The target is the bacterial D-xylose transport ATP-binding protein XylG.

Target sequence: MSWLLEMKNITKTFGTVKAVDNISLRLNAGEVVSICGENGSGKSTLMKVLCGIYPHGSYDGEIIFAGETLKPNHIRDTERKGIAIIHQELALVKHLSVLENIFLGAEISRYGLLDYETMTLRCQKLLAQVNLTISPDTRVGDLGLGQQQLVEIAKALNKQVRLLILDEPTASLTEQETAILLDIIRDLQAHGIACIYISHKLNEVKAISDTICVALLNK

Starting minibinder sequence: DEEEEESEDIIEFAIELFERIKELIKDLGLKRLRNVIIYFSPGGNKVEEVIVYYYDKDGKDRYINLDLSGYDSLTIDDIIELVKDKLKKKLRKQ

A model of the two together, with the target as the first chain:
């Protein structure tokens, strides 16, 4: 069996403190792996290594993604490979519309002009995927925080994602919005997209995960 | 009450297993347990894999990997015996 992702013996040290100490993680395409552990277990540090926030050379170990060794210098390098992270904090431009946020930096053009017709149709499809019945022209700042989180996910899905990392994604969601998110993850899985789900909420972890990874350090 | 208790079973099981492995590392004369990674089946009903990272007697980084997917449901005692056997086998090869 070949893995979509292998993180092999990752160690990340800050001064004399090993924030991540010889940790390995693996998953296949279409797999949902949850990561659980106490605060300080290195979950966020491990994901920051994976997505390139902590660059190659600043950690020990090896990352293999889709059969190739990753040596990222920043988050853009991993995004080009199809790795996206949804942080707990929102990164949307609140004065722009939903459509404008989703296509920021990914605008569709035809004959040198912006193709709003194509972008609108695709935006509507993306909004349907995240179960949002809002106009693409809606101002993001007018949405509730849960709706803004779902727009953030739609923005990530507009890219060619192969691995989606969700870091505590339900912190600001209602129970209903959480159920919608979990259904979205199941749909992504059915389409071959792998997910890493980081949460301390065991009911969610049990509901969505193919594998639950618990990492414990001897401090 | 019962629902909350079930929700925390995975973490409590993992902590108990970790502490038992820590004692086992000490009892076998190994230098120090470093970390344990535990993979659970969907829903958290059984343990699929345990990876134990430790320092051996000479302070060298070592690990063992137990594939438990072929078992139905193991108790902590069962898993500890398998970990113990795997560690002893690795010690004989040193």
């Amino acid at each position: 069996m070949s893995w979509l992702l292998e993180m092999k013996n990752i160690t990340k040290t800050f001064g004399t403190v090993k924030a991540v100490d010889n940790i390995s993680l693996r998953l296949n395409a279409g797999e949902v792996v949850s990561i659980c552990g106490e605060n300080g277990s290195g979950k966020s540090t491990l994901m920051k290594v994976l997505c390139g926030i902590y660059p190659h050379g600043s950690y020990d170990g090896e990352i293999i993604f889709a059969g190739e060794t990753l040596k990222p210098n920043h988050i853009r390098d991993t995004e080009r490979k199809g790795i996206a992270i949804i942080h707990q904090e929102l990164a949307l431009v609140k004065h722009l519309s939903v459509l404008e946020n989703i296509f920021l930096g990914a605008e569709i053009s035809r004959y040198g002009l912006l193709d709003y017709e194509t972008m609108t149709l695709r935006c509507q499809k993306l909004l349907a995927q995240v179960n949002l019945t809002i106009s693409p022209d809606t101002r993001v700042g007018d949405l509730g925080l849960g709706q803004q989180q779902l727009v953030e996910i739609a923005k990530a899905l507009n890219k060619q994602v192969r691995l989606l990392i969700l870091d505590e994604p339900t912190a600001s969601l209602t129970e209903q919005e959480t159920a919608i998110l979990l259904d979205i993850i199941r749909d992504l899985q059915a389409h071959g997209i792998a997910c890493i789900y980081i949460s301390h909420k065991l009911n969610e972890v049990k509901a969505i995960s193919d594998t639950i990874c618990v990492a414990l350090l001897n401090k | 009450d019962e629902e909350e208790e079930e929700s925390e079973d995975i973490i409590e099981f993992a902590i108990e297993l970790f502490e038992r492995i820590k004692e086992l590392i000490k009892d076998l004369g190994l230098k120090r347990l470093r970390n344990v990674i535990i993979y659970f089946s969907p829903g958290g009903n059984k343990v699929e894999e345990v990876i134990v990272y430790y320092y051996d007697k000479d302070g060298k980084d070592r690990y063992i990997n137990l594939d438990l997917s072929g078992y139905d449901s193991l108790t902590i005692d069962d898993i500890i015996e398998l970990v113990k056997d795997k560690l002893k086998k690795k010690l004989r090869k040193q």

All structures and outcomes described here are computational predictions, and none has been confirmed by experiment.

## Mutant 1

The binder's edits are F to G at position 40, P to A at 42 and Y to L at 53. F40 pairs backbones with target I212 and rests against V214; P42 meets target D210, and Y53 target N22 and S24. The modeled complex suggests that these edits loosen binding relative to the start. A42 gains contacts, but those with target V214 and S24 disappear, which may outweigh the gain.

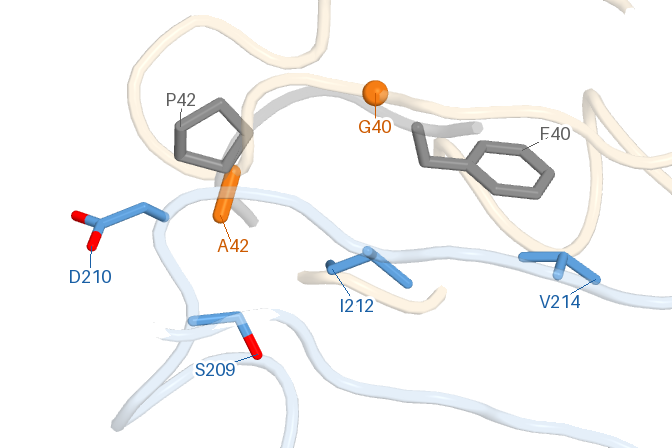
F to G at 40 and P to A at 42 (old side chains gray, new orange), with target D210, I212 and V214 (blue). Each close-up shows one of several predicted models, with close polar atoms joined by dashes; the text follows the consensus of the predictions, so the two can differ.

## Mutant 2

The starting design receives E to D at position 8, I to T at 10, L to G at 33 and I to Y at 38. The original residues respectively graze target L202, lean on K206, and form backbone hydrogen bonds with N218 and V214. The edits make for a far worse predicted binder. No reliable pose emerges, so contacts cannot explain why.

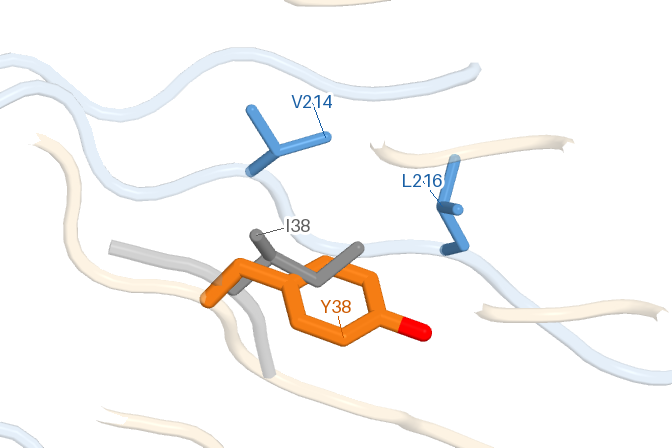
I to Y at 38, with target V214 and L216.

## Mutant 3

This mutant combines A to V at position 14, L to A at 33 and I to M at 51. A14 touches target V214, the L33 backbone bonds to target N218, and I51 skims target R26. The model estimates that binding diminishes. V14 also reaches target L216, but binder K22 loses its hydrogen bond to target N218, perhaps because the second helix shifts.

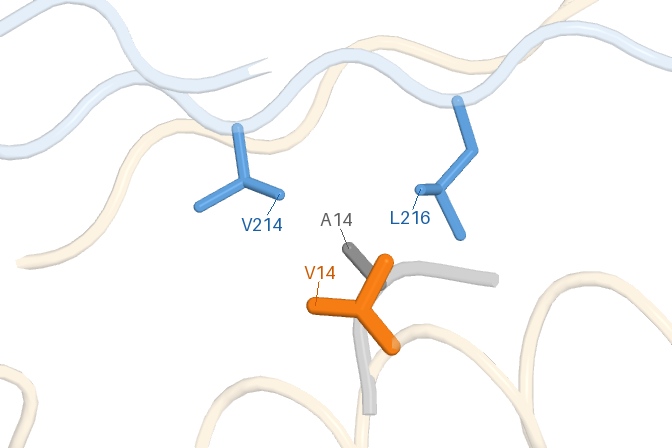
A to V at 14, with target V214 and L216.

## Mutant 4

The edit is I to K at position 15, a second-helix site that only brushes target L216. The interface is predicted to become stronger, and this becomes the best design so far. K15 forms a salt bridge with target E38, while binder I11 gains contact with target V214. A long, positive side chain probably exploits an acidic neighbor that isoleucine cannot.

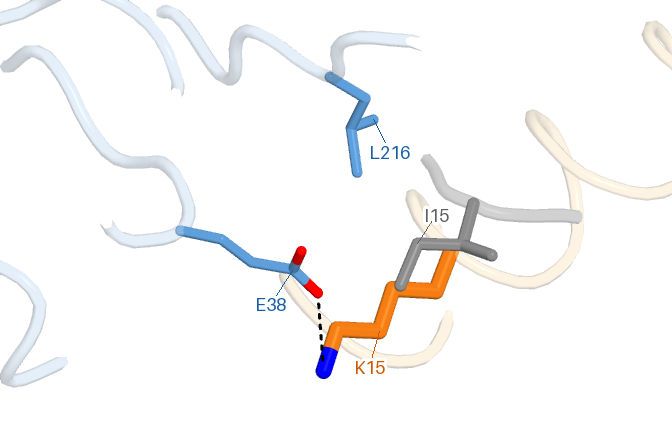
I to K at 15, with target E38 and L216.

## Mutant 5

The edits are I to P at position 10, Y to I at 39 and S to K at 41. I10 contacts target K206, Y39 contacts target S24, T211 and C213, and S41 grazes target D210 and I212. The complex is expected to form more readily, and all three edits are kept. P10 meets target L202, I39 makes little contact, and K41 hydrogen-bonds to target T211 and the D210 backbone. These bonds may help, although no edit is isolated.

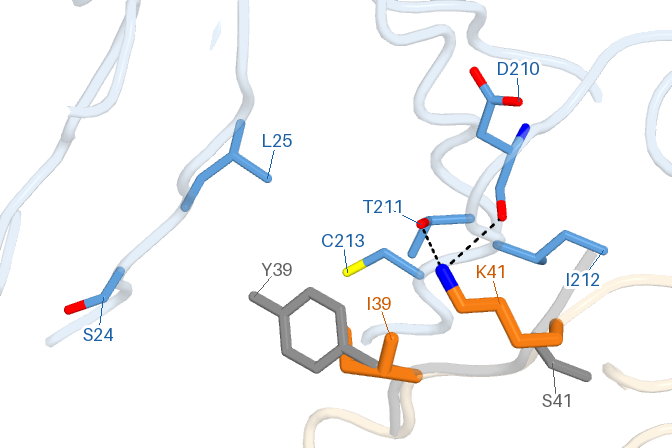
Y to I at 39 and S to K at 41, with target S24, D210, T211 and C213.

## Mutant 6

R to M at position 34 replaces a first-strand residue that forms a salt bridge with target D21, near the like-charged K18. Modeling suggests looser binding than in the best design so far. M34 retains the backbone bond to target N218, but losing the salt bridge apparently costs more than relieving the repulsion gains.

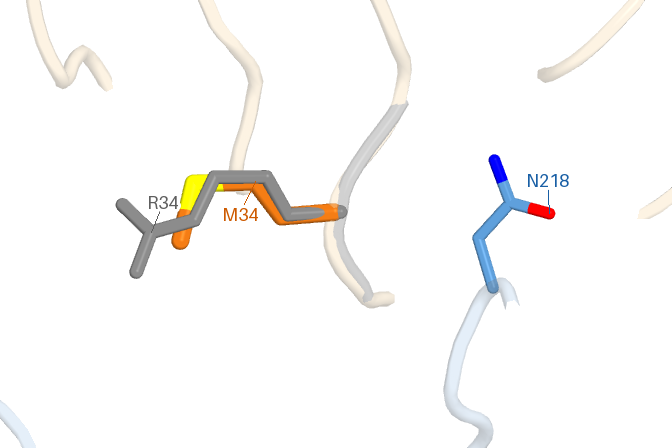
R to M at 34, with target N218 and the old binder overlaid on the new pose.

## Mutant 7

E to D at position 8 shortens a first-helix residue that forms a salt bridge with target K206. The result is an essentially unchanged binder in the prediction, and E8 stays. D8 scarcely reaches the lysine, suggesting that this bridge contributes little.

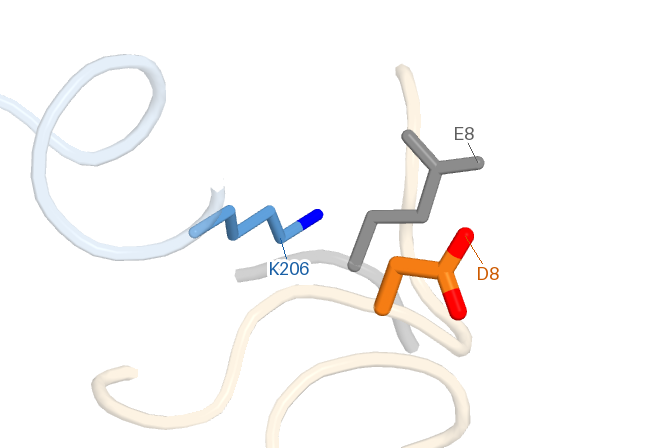
E to D at 8, with target K206.

## Mutant 8

The edit is L to F at position 33, whose backbone hydrogen-bonds to target N218. The model estimates sharply diminished binding. F33 keeps that bond and presses against the same asparagine, while binder K41 loses its bond to target T211. The ring may disturb how the strand sits, but the contacts do not explain so large a loss.

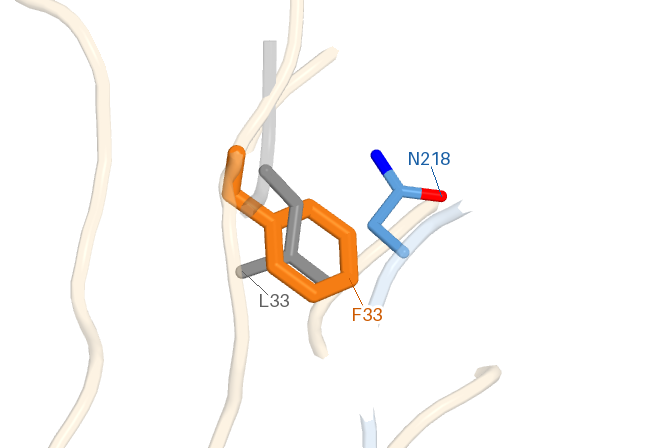
L to F at 33, with target N218 and the old binder overlaid on the new pose.

## Mutant 9

The edits are D to N at position 9, A to S at 14, Y to N at 53 and Y to Q at 63. The first three sites touch target L202, V214 and N22 respectively; binder Y63 has no stable partner. The predicted interface becomes much stronger, and all four edits are carried forward.

Binder N9 and S14 keep the old contacts, and Q63 grazes target N9 and N22. N53 hydrogen-bonds to both the backbone and side chain of target N22. Binder N35 also gains a bond to the target's D21 backbone, and I37 reaches target A215. The compact amide at 53 plausibly allows a closer fit, though credit belongs to the set.

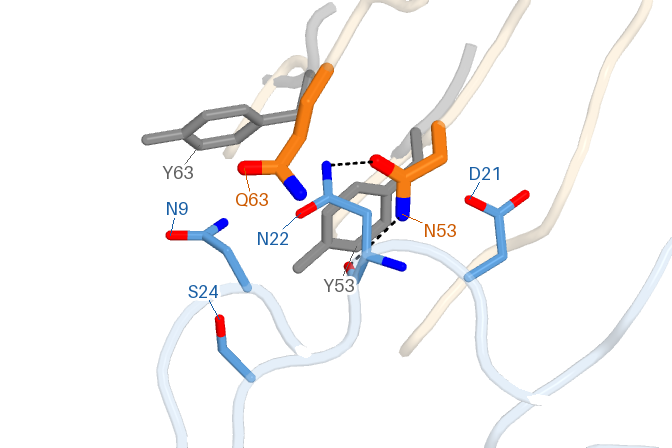
Y to N at 53 and Y to Q at 63, with target N9, D21, N22 and S24.

## Mutant 10

This mutant carries S to F at position 14, V to Q at 36, I to S at 39 and F to L at 40. S14 and F40 touch target V214, V36 pairs backbones with target L216, and I39 now contacts target C213. The complex is expected to form far less readily. F14 adds contact with target L216, but Q36 loses its backbone pairing and S39 and L40 lose packing. Disruption of the paired strands is a likely cause.

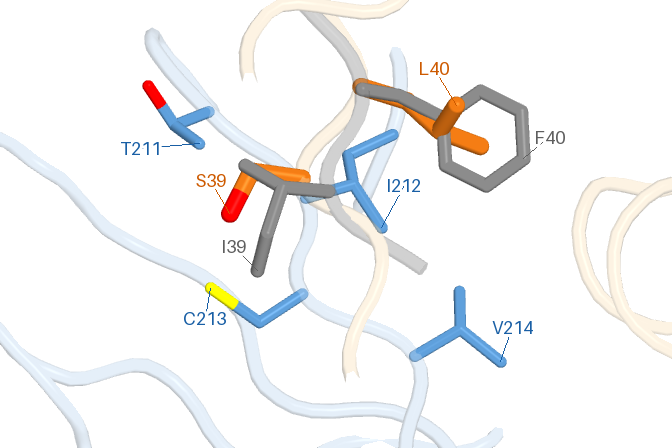
F to L at 40 and I to S at 39, with target T211 through V214.

## Mutant 11

The edits are I to V at position 11, E to R at 16 and R to A at 32. I11 touches target C36, E16 has no lasting contact, and R32 bonds to the target's K219 backbone. The modeled complex suggests about the same binding, and the edits are dropped. V11 meets target L202 instead, while R16 and A32 lack steady partners, so the R32 bond appears dispensable.

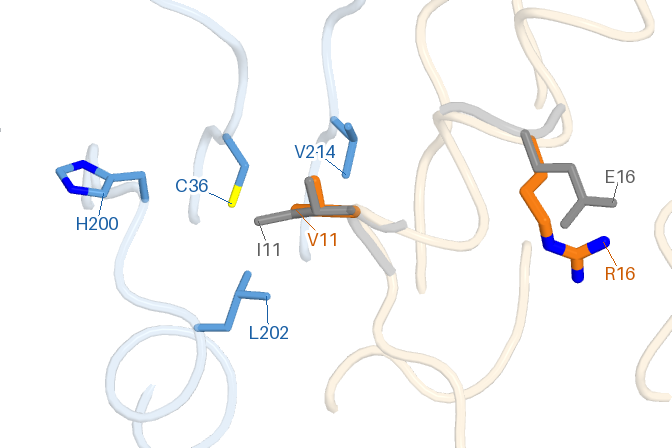
I to V at 11 and E to R at 16, with target C36 and L202.

## Mutant 12

E to K at position 49 reverses the charge of a second-strand residue that forms a salt bridge with target R26. This makes for a much worse predicted binder. K49 holds no steady contact, and binder N53 and E8 lose some of their hold on target N22 and K206. The arginine probably needs an acidic partner and repels lysine.

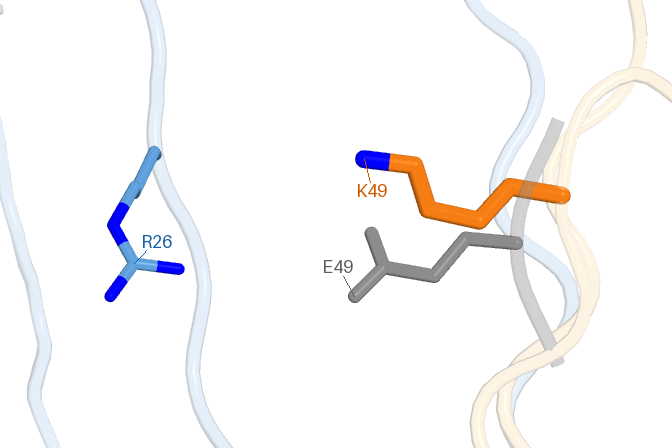
E to K at 49, with target R26.

## Mutant 13

The edits are F to Y at position 18, R to A at 34 and F to D at 40. F18 covers target L216 through N218, R34 pairs with target D21, and F40 rests on target V214. Estimated binding falls steeply. Y18 adds hydrogen bonds to target N218, and binder R32 takes over the lost salt bridge. D40 no longer contacts target V214; a charge beside this nonpolar surface may be costly, as may removing R34.

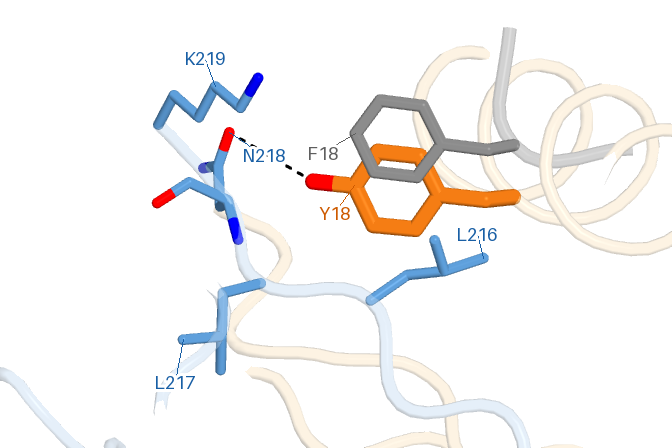
F to Y at 18, with target L216 through K219.

## Mutant 14

F to L at position 40, now made alone, replaces the ring lying against target V214. The predicted interface becomes neither appreciably stronger nor weaker, and F40 stays. L40 keeps the backbone bond to target I212 and packs against that residue instead. Another sizable hydrophobic side chain apparently suffices, which points to the other edits in mutant 10.

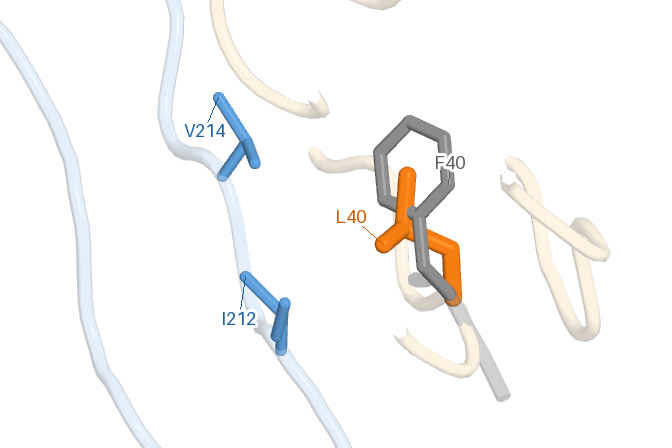
F to L at 40, with target I212 and V214.

## Mutant 15

E to D at position 8 recurs, with E8 now making both a backbone hydrogen bond and a salt bridge to target K206. The complex is expected to form about as readily, and the edit is not kept. D8 preserves only the backbone bond, again implying that the bridge matters little.

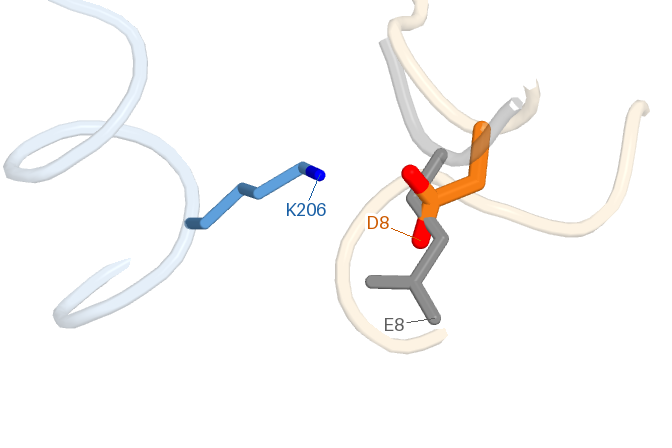
E to D at 8, with target K206.

## Mutant 16

The edits are E to L at position 5, R to K at 34 and N to L at 35. E5 has no stable partner, R34 and N35 both engage target D21, and N35 also touches target L217. Modeling suggests looser binding than in the best design so far. L5 remains unengaged, K34 keeps the salt bridge, and L35 trades its hydrogen bond for packing along target A215 through L217. Binder E49 and N53 lose bonds to target R26 and N22, which may explain the decline.

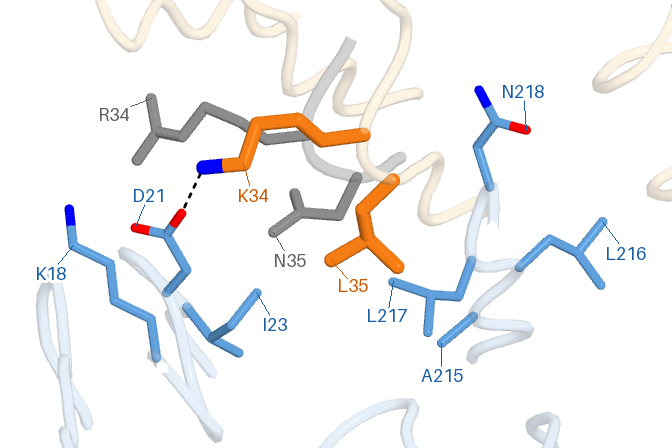
R to K at 34 and N to L at 35, with target D21 and A215 through N218.

## Mutant 17

N to Q at position 53 lengthens the amide that hydrogen-bonds to target N22. The edit makes for a worse predicted binder. Q53 bonds to the target's D21 backbone instead, and binder N35 loses its bond there. Although binder Q63 picks up target N22, the extra methylene seems to misalign this polar network.

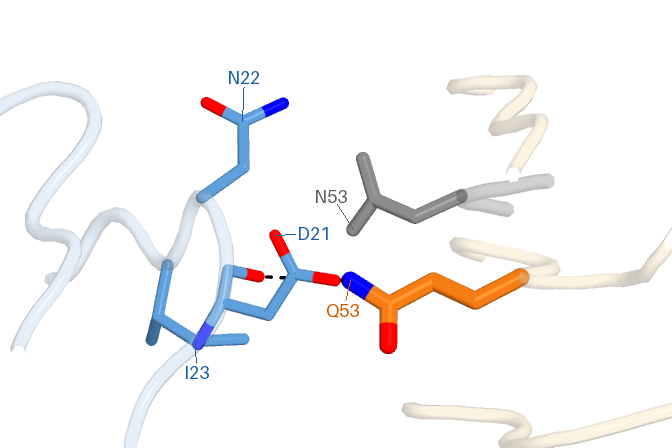
N to Q at 53, with target D21, N22 and I23.

## What the predictions favor

The best design overall is mutant 9, which includes the edits of mutants 4 and 5. Its interface is modeled confidently, and it is predicted to bind far better than the start.

Final sequence: DEEEEESENPIEFSKELFERIKELIKDLGLKRLRNVIIIFKPGGNKVEEVIVNYYDKDGKDRQINLDLSGYDSLTIDDIIELVKDKLKKKLRKQ

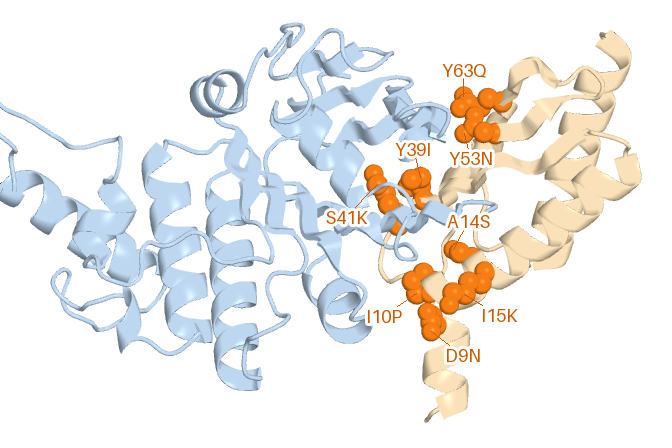
The final complex, with the target pale blue, the binder pale orange and side chains that differ from the start as orange spheres.

The predictions favor a binder strand whose backbone at positions 34, 36, 38 and 40 pairs with target N218, L216, V214 and I212. Hydrophobic side chains surround this pairing, including F18 on the adjacent helix and phenylalanine or leucine at 40.

They also favor matched polar groups: glutamate at 49 for target R26, arginine at 34 for target D21, and asparagine at 53 for target N22. Lysine at 15 helps when introduced, although its bridge to target E38 is not a steady feature of the final model. The side-chain bonds from positions 8 and 32 appear to matter little.

Single edits argue against lysine at 49, phenylalanine at 33, methionine at 34 and glutamine at 53. Combined edits suggest, less certainly, avoiding polar replacements at 36 and 39 and glycine or aspartate at 40.